Mutating a nanobody against an Rrf2 family transcriptional regulator

The target was an Rrf2 family transcriptional regulator from Bacillaceae, possibly a single domain of it: MKISNRFTIAVHILSLINVRSDHLTSQQIANSVNINAGYIRQISGLLKKAELIGIKRGSGGAYLLKAPTSISLYDVYKAVDVVMEGELFHWHEDP

The starting nanobody, numbered sequentially along its chain, was: QVQLQESGGGLVAAGGSLRLSCAASGNIDDIVVVGWYRQAPGKERELVASILGEDFIRYADSVKGRFTISRDNAKNTVYLAMASLKPEDTAVYYCAAITLSNKLSALDNEDLYQYWGQGTQVTVSS

Predicted structure:
Amino acid sequence: MKISNRFTIAVHILSLINVRSDHLTSQQIANSVNINAGYIRQISGLLKKAELIGIKRGSGGAYLLKAPTSISLYDVYKAVDVVMEGELFHWHEDP
Amino acid sequence: QVQLQESGGGLVAAGGSLRLSCAASGNIDDIVVVGWYRQAPGKERELVASILGEDFIRYADSVKGRFTISRDNAKNTVYLAMASLKPEDTAVYYCAAITLSNKLSALDNEDLYQYWGQGTQVTVSS
């Protein structure tokens, strides 16, 4: 298995959510990891589809759906490696 | 399974430099994070620097600006370049790794790292 850019960013996102223990918006995550917020939203969408995170609208943001002790890094790898590009393309938006 | 081998430790005068190497072998494609930890006598082991993939580097505050972690994918080796060494940098330095089989919780808890090298002694004389 090869580590991908999407996987690395996904791990950054989850680590930040886990350490902060807060609901984080895509912009707050983007500022912390110095990556475009649109790309953060794209990857967060994959993590949500895999049921690793929830995303609240309004004043909320991203949060873990499972305890960090229950999420393997392999689960994260599968979440971002197995999603169809066409499905992700439908939700892509320019910032 | 991953094996880690440290090298490059030794005795150096204060203000000097050393470069530590952590060579990885085995199922290296599964490695997610490589970190350098150190333990001085009578102290707890502490993070010095870590690298996630190729993009995310962290340093302990005590070493920022003096130490540099880097990666050579062709050699499957992670380096710790140590400059402006001080006597308080004296410790056994360990290389450690997190793989795809680790839980997310391991990223913030060194007690959960699966793979450790044997350690290399760094001694900084005044």

All structures and outcomes here were computed, so every verdict rests on a prediction rather than an assay.

Incorporating V32→R, G53→P and L107→I into the starting nanobody was predicted to reduce affinity sharply. V32 in CDR1 had rested against the target's F7 and L73, while G53 in CDR2 and L107 in CDR3 only grazed the surface. The variant could not be placed reliably. A charged arginine may have suited that hydrophobic patch poorly, though proline could also have distorted CDR2.

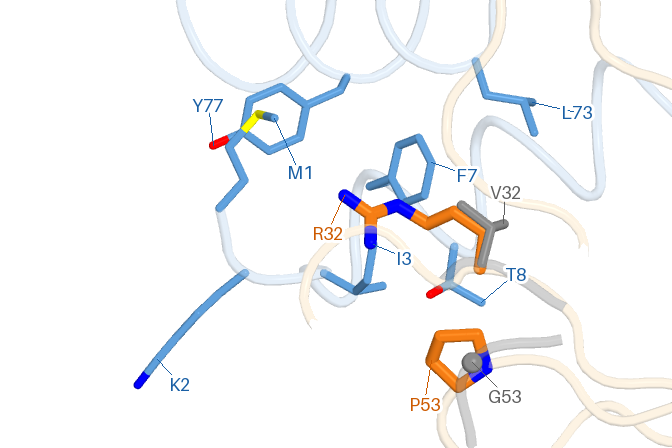
V32→R and G53→P overlaid on the earlier pose near target F7, T8 and L73, with old side chains gray, new ones orange and target residues blue. Here and below, any dashes link polar atoms that lie close in one sampled model; the text goes by what most predictions agree on, which may be fewer bonds.

G53→L and F56→L, placed in the same design, seemed strongly unfavorable to predicted binding. L53 reached the target's I3 and F7, but L56 only brushed target H12, where the phenylalanine had nestled. The binder's L52 lost touch with H12 too. The new CDR2 contacts may not have compensated for removing an aromatic ring.

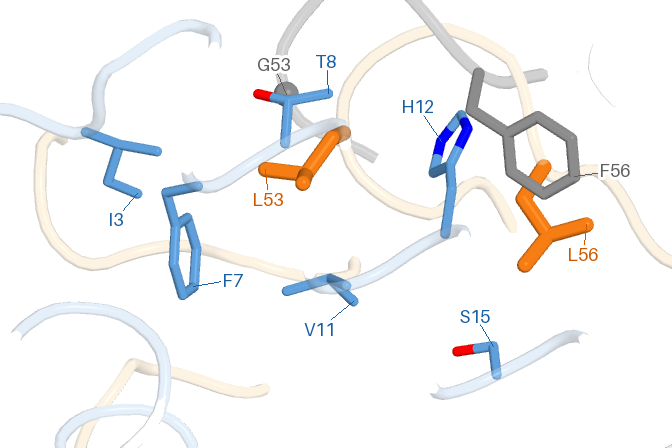
G53→L and F56→L with target I3, F7, T8, V11, H12 and S15.

With D29→T and E54→A, the binder was expected to hold the target far less avidly. Position 29 in CDR1 kept a faint contact with target M1 and lost one with I3, while A54 in CDR2 began to skim target T8. The binder's L52 again left H12. These small shifts did not explain so large a drop.

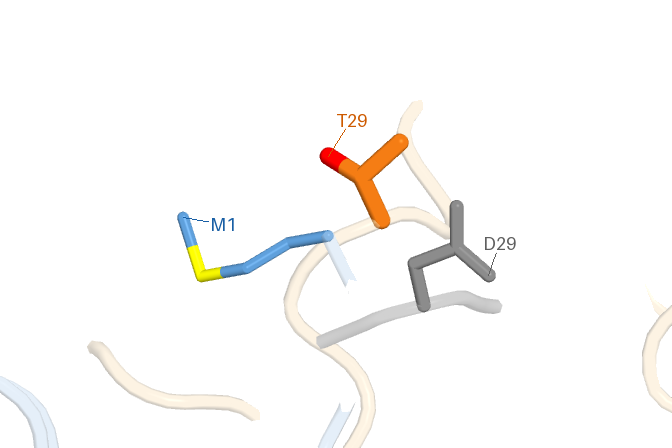
D29→T beside target M1.

Incorporating L52→I and S105→R greatly reduced predicted affinity. L52 had lain against the target's T8, V11 and H12. S105 in CDR3 had fitted against target P68 and T69, with a backbone hydrogen bond to P68. No dependable complex emerged, and either the altered branching or the long, charged arginine could have been responsible.

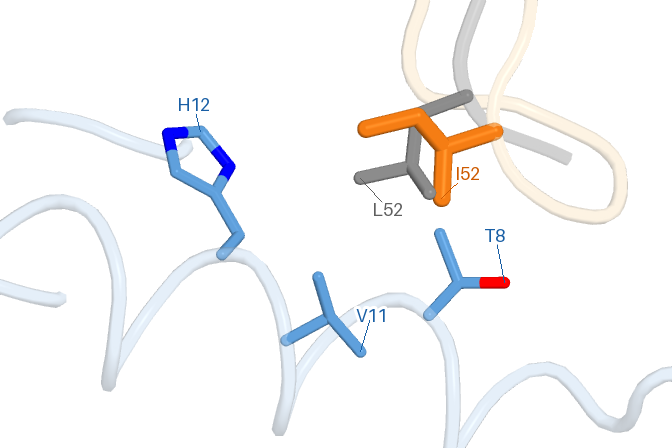
L52→I with target T8, V11 and H12.

The CDR2 mutations E54→A, D55→S and F56→W appeared favorable to modelled binding, and all were carried forward into the incumbent, the best design so far. A54 skimmed target T8, S55 gave up a faint contact with target N5, and W56 stayed against target H12. A broader ring or the removal of negative charge may have helped, but no mutation was isolated. The binder's L52 lost H12 here as well, so that loss alone was unlikely to explain the earlier setbacks.

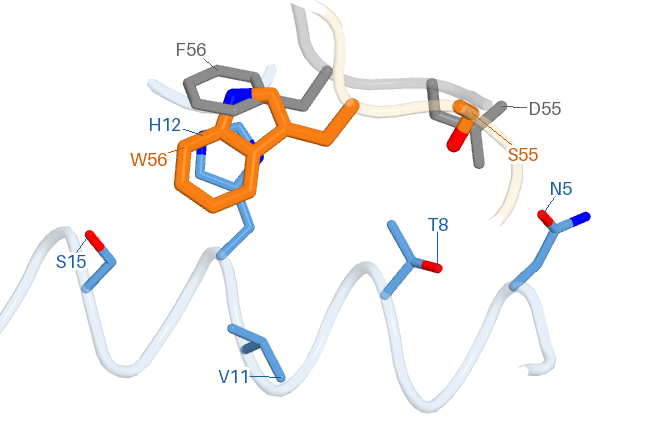
F56→W and D55→S with target N5, T8, V11, H12 and S15.

With K103→S and N109→D in CDR3, the binder was predicted to bind about as before, and the incumbent stayed. K103 had leaned on the target's T69 and S72, whereas serine reached only T69. The binder's S105 gained a hydrogen bond to the T69 backbone, and position 109 made no lasting contact either way. The lysine's charge thus seemed dispensable in this combination.

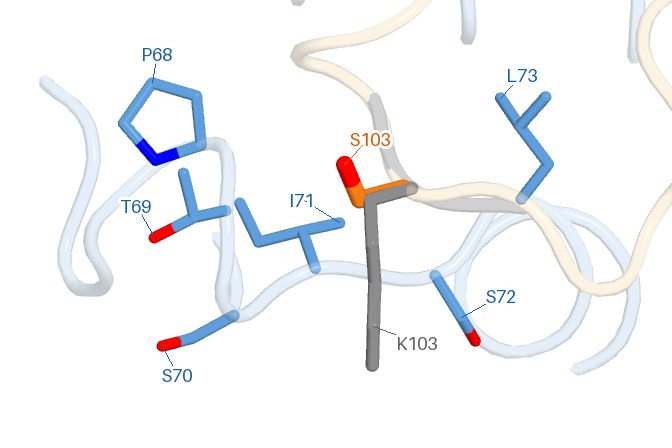
K103→S beside the target stretch from P68 to L73.

Incorporating L100→F and L104→F in CDR3 lowered predicted affinity. F100 kept the leucine's contacts with target F7, L73, Y74 and Y77 and added M1 and I3. F104 spread from target L14, P68 and I71 to V11, S15 and N18, but lost the backbone hydrogen bond to P68. The rings touched more of the target, yet their bulk may have disturbed the loop's fit.

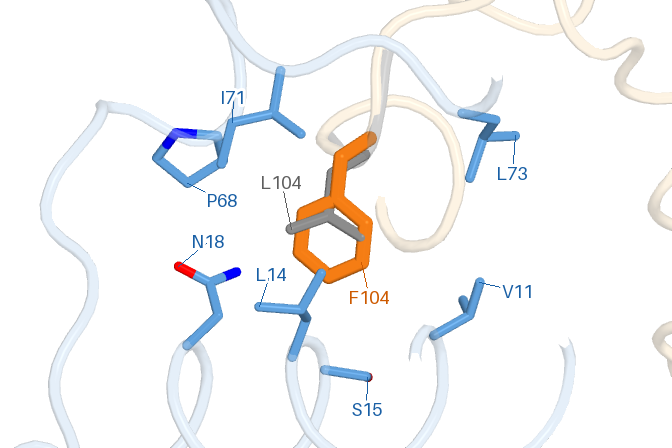
L104→F among target V11, L14, S15, N18, P68, I71 and L73.

Y113→W, placed alone in the incumbent's CDR3, seemed favorable to predicted binding and was kept. Neither residue touched the target consistently, so direct contacts did not explain the gain. The larger ring might have supported the loop from within the nanobody.

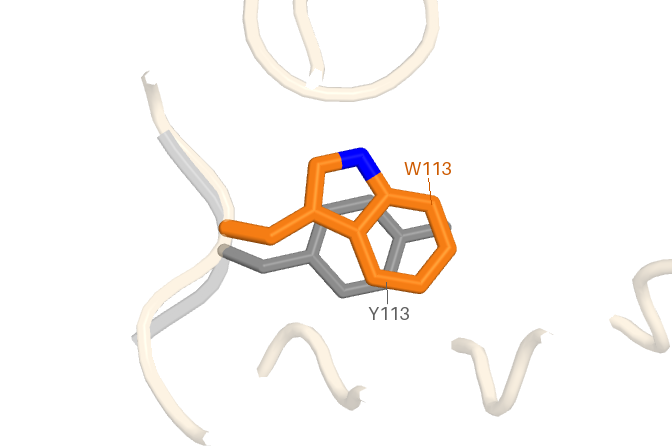
Y113→W, with no target residue close enough to be drawn.

With W56→H and L100→F, the binder was expected to bind less avidly. In the current incumbent, W56 covered the target's V11, H12 and S15 and formed a hydrogen bond to H12. Histidine preserved that bond and the H12 contact but missed V11 and S15. F100 again extended to target M1 and I3, and added a backbone hydrogen bond to L73. Reduced coverage at 56, excess bulk at 100, or both could have outweighed those additions.

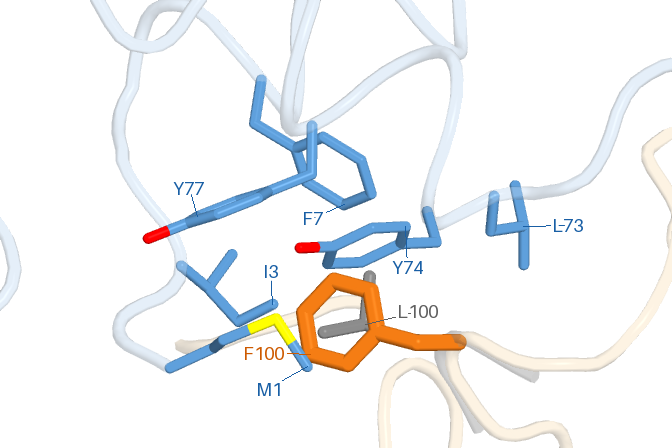
L100→F with target M1, I3, F7, L73, Y74 and Y77.

Incorporating L100→I and N102→S in CDR3 boosted predicted affinity, and both joined the incumbent. I100 kept the target's F7 and L73, traded contact with Y77 for Y74, and retained the backbone hydrogen bond to Y74. S102 preserved the backbone bond to target L73, and the binder's L52 now reached F7. Compact side chains may have let the loop settle better, although neither mutation could be credited alone.

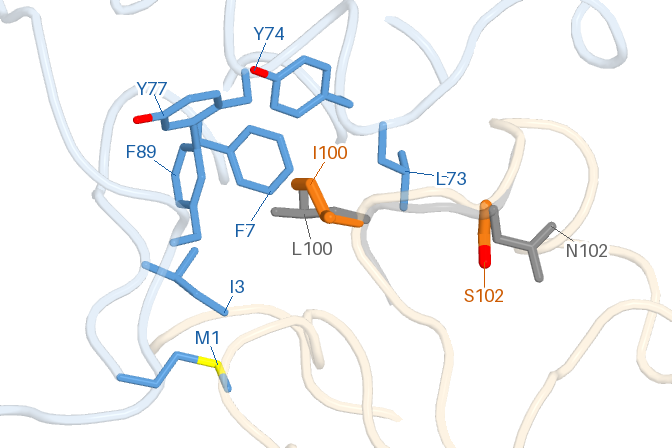
L100→I and N102→S near target F7, L73, Y74 and Y77.

I31→L and W56→F together appeared inconsequential for modelled binding and were not adopted. Position 31 in CDR1 went from brushing target M1 and I3 to brushing I3 alone. F56 still covered target V11, H12 and S15 but could not form the hydrogen bond to H12. This suggested that a broad aromatic surface mattered more there than the bond.

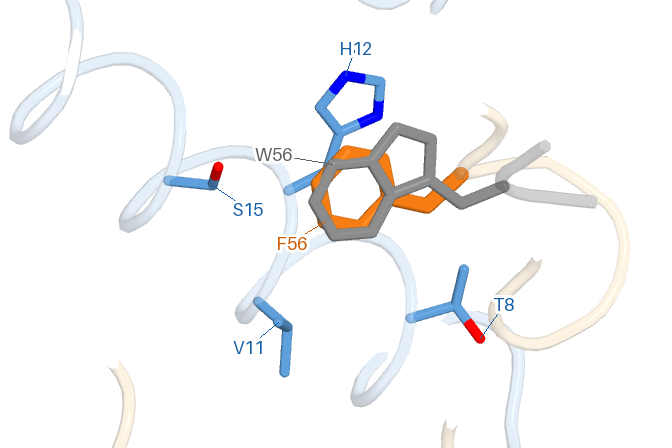
W56→F against target T8, V11, H12 and S15.

With S105→W and L107→D, the binder was predicted to bind much less avidly. W105 reached the target's L14, S15 and N18, but lost T69 and the backbone hydrogen bond to P68. D107 grazed target T69, where leucine had grazed V11 and S15. In CDR2, L52 lost target F7 and V11, and W56 lost its hydrogen bond to H12. The added bulk or charge may have shifted the whole binder.

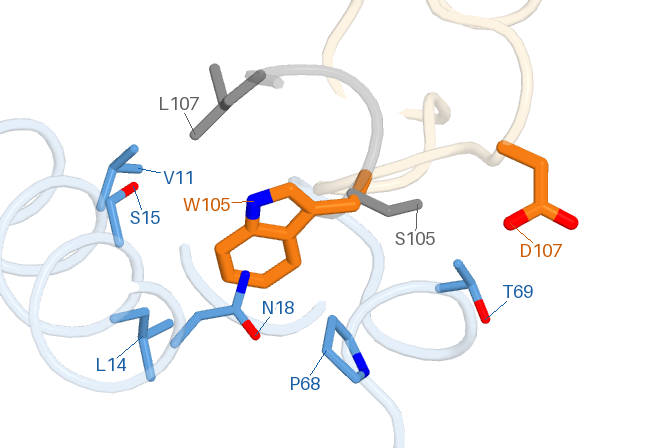
S105→W and L107→D with target V11, L14, S15, N18, P68 and T69.

Incorporating I31→M and S105→I reduced predicted affinity. M31 lost the faint contacts with target M1 and I3. I105 remained against target P68 and T69, but without the backbone hydrogen bond to P68. A branched side chain may have kept the main chain from approaching as serine allowed.

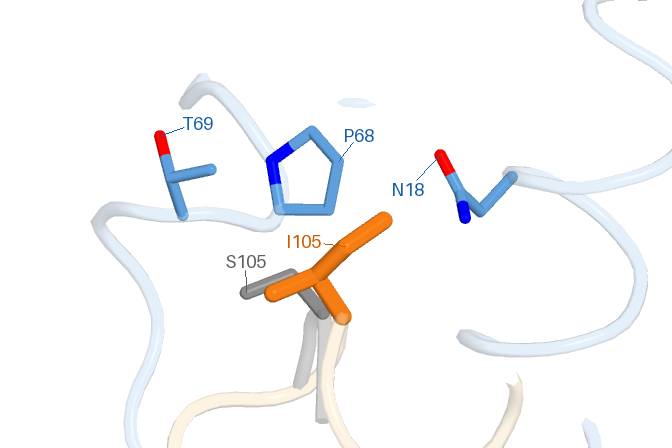
S105→I beside target N18, P68 and T69.

V32→I and W56→F, placed in the incumbent, seemed highly unfavorable to predicted binding. I32 added target I3 to the valine's F7 and L73, while the binder's L52 lost F7. F56 kept target H12 but slid from V11 and S15 to T8 and I9. Since W56→F had been tolerated alongside I31→L, suspicion fell on position 32, where even one extra carbon may have displaced CDR2.

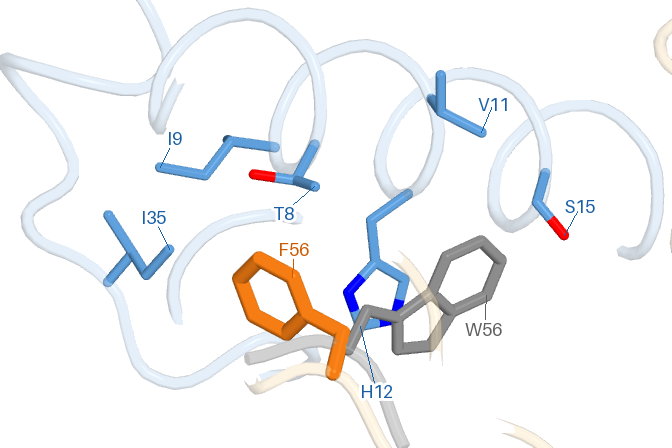
W56→F with target T8, I9, V11, H12, S15 and I35.

With L104→H and S105→D, the binder was expected to bind far more weakly. L104 had sat among the target's L14, P68 and I71, forming backbone hydrogen bonds to P68 and I71, with S105 also bonded to P68. The variant had no trustworthy placement. A polar ring in that hydrophobic niche and a negative charge beside it were both plausible causes.

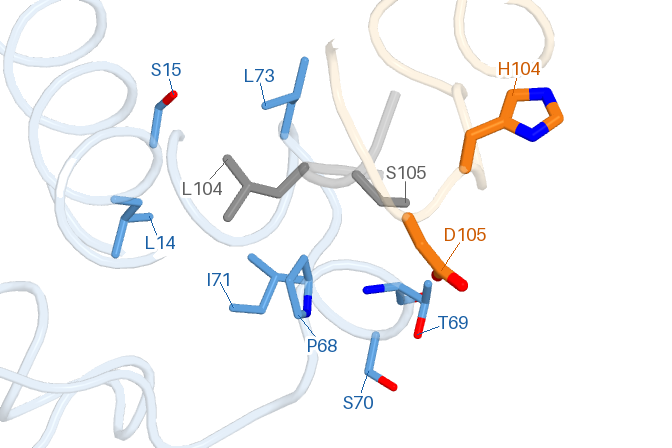
L104→H and S105→D overlaid on the earlier pose near target L14, P68, T69 and I71.

Incorporating V32→F and V34→Q in CDR1 cut predicted affinity steeply. F32 touched target I3 and V11 as well as F7 and L73, and the binder's L52 once more lost F7. Position 34 stayed clear of the target, though glutamine there could have affected the nanobody's own structure. The result was consistent with limited room at position 32.

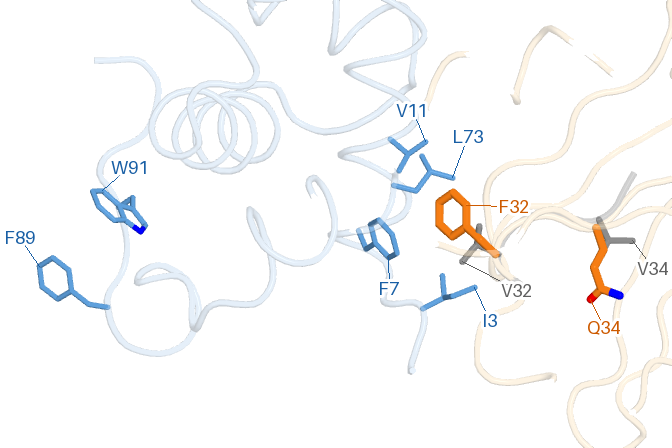
V32→F and V34→Q near target I3, F7, V11 and L73.

W56→D and S102→F appeared very unfavorable to modelled binding. The complex was too uncertain for contacts to be assigned. Aspartate removed the ring that had covered target V11, H12 and S15, while phenylalanine added bulk where the binder's backbone had bonded to target L73. Either might have been enough.

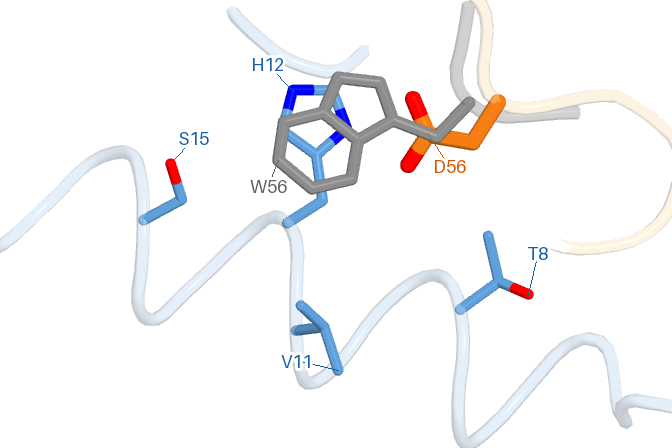
W56→D overlaid on the earlier pose with target T8, V11, H12 and S15.

With S105→G alone, the binder was predicted to bind far less avidly. Glycine lost the contacts with target P68 and T69, including the backbone hydrogen bond. Farther away, the binder's L52 lost target F7, and W56 lost V11 and S15. Glycine can form the same backbone bonds as serine, so the side chain had probably helped hold the loop in position. Together with the larger replacements, this suggested a site needing a small side chain that does not loosen the backbone.

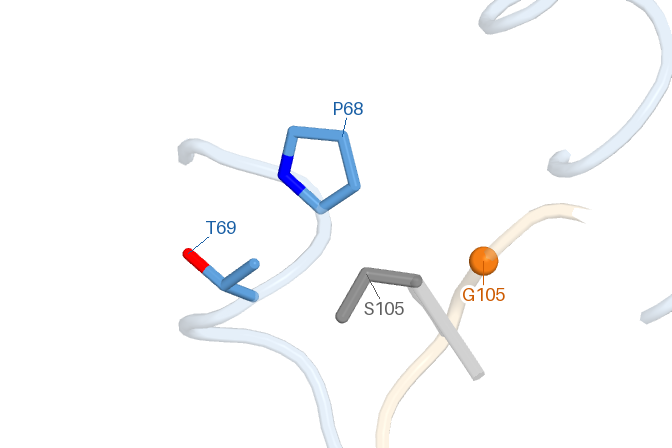
S105→G beside target P68 and T69.

The best design overall carried E54→A, D55→S, F56→W, L100→I, N102→S and Y113→W. It had a confidently modelled interface and was predicted to bind far better than the starting nanobody.

Its sequence was: QVQLQESGGGLVAAGGSLRLSCAASGNIDDIVVVGWYRQAPGKERELVASILGASWIRYADSVKGRFTISRDNAKNTVYLAMASLKPEDTAVYYCAAITISSKLSALDNEDLWQYWGQGTQVTVSS

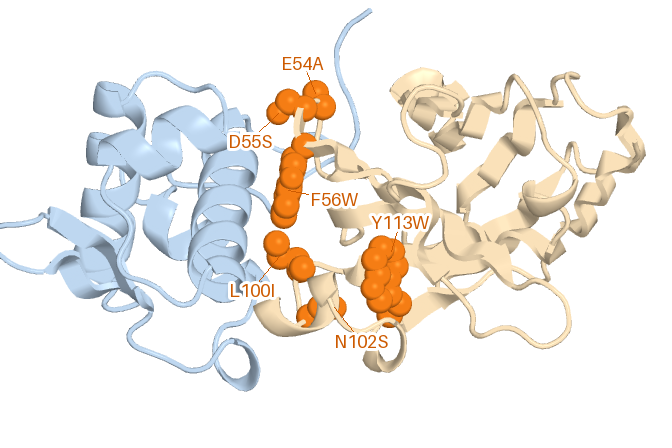
The whole final complex, with the target pale blue, the binder pale orange and side chains that differ from the start as orange spheres.

For this target, the predictions favored a CDR3 running closely along the stretch from P68 to Y74, secured by backbone hydrogen bonds from binder positions 100, 102, 104 and 105. The preferred side chains were isoleucine at 100 against target F7, L73 and Y74, serine at 102, leucine at 104 against target L14, P68 and I71, and above all serine at 105. Position 103 tolerated lysine or serine, and tryptophan at 113 helped without touching the target.

On the target's helix from F7 to S15, the predictions favored a compact valine at binder position 32, leucine at 52, and a broad aromatic ring at 56 covering V11, H12 and S15. They argued against glycine at 105 and, with less certainty because the mutations came in combinations, against enlarging 32 or 105, placing rings at 100, 102 or 104, or putting charge on the hydrophobic patches. Extra contacts often accompanied weaker predicted binding, particularly when the backbone bond to target P68 was lost or CDR2 shifted on the helix.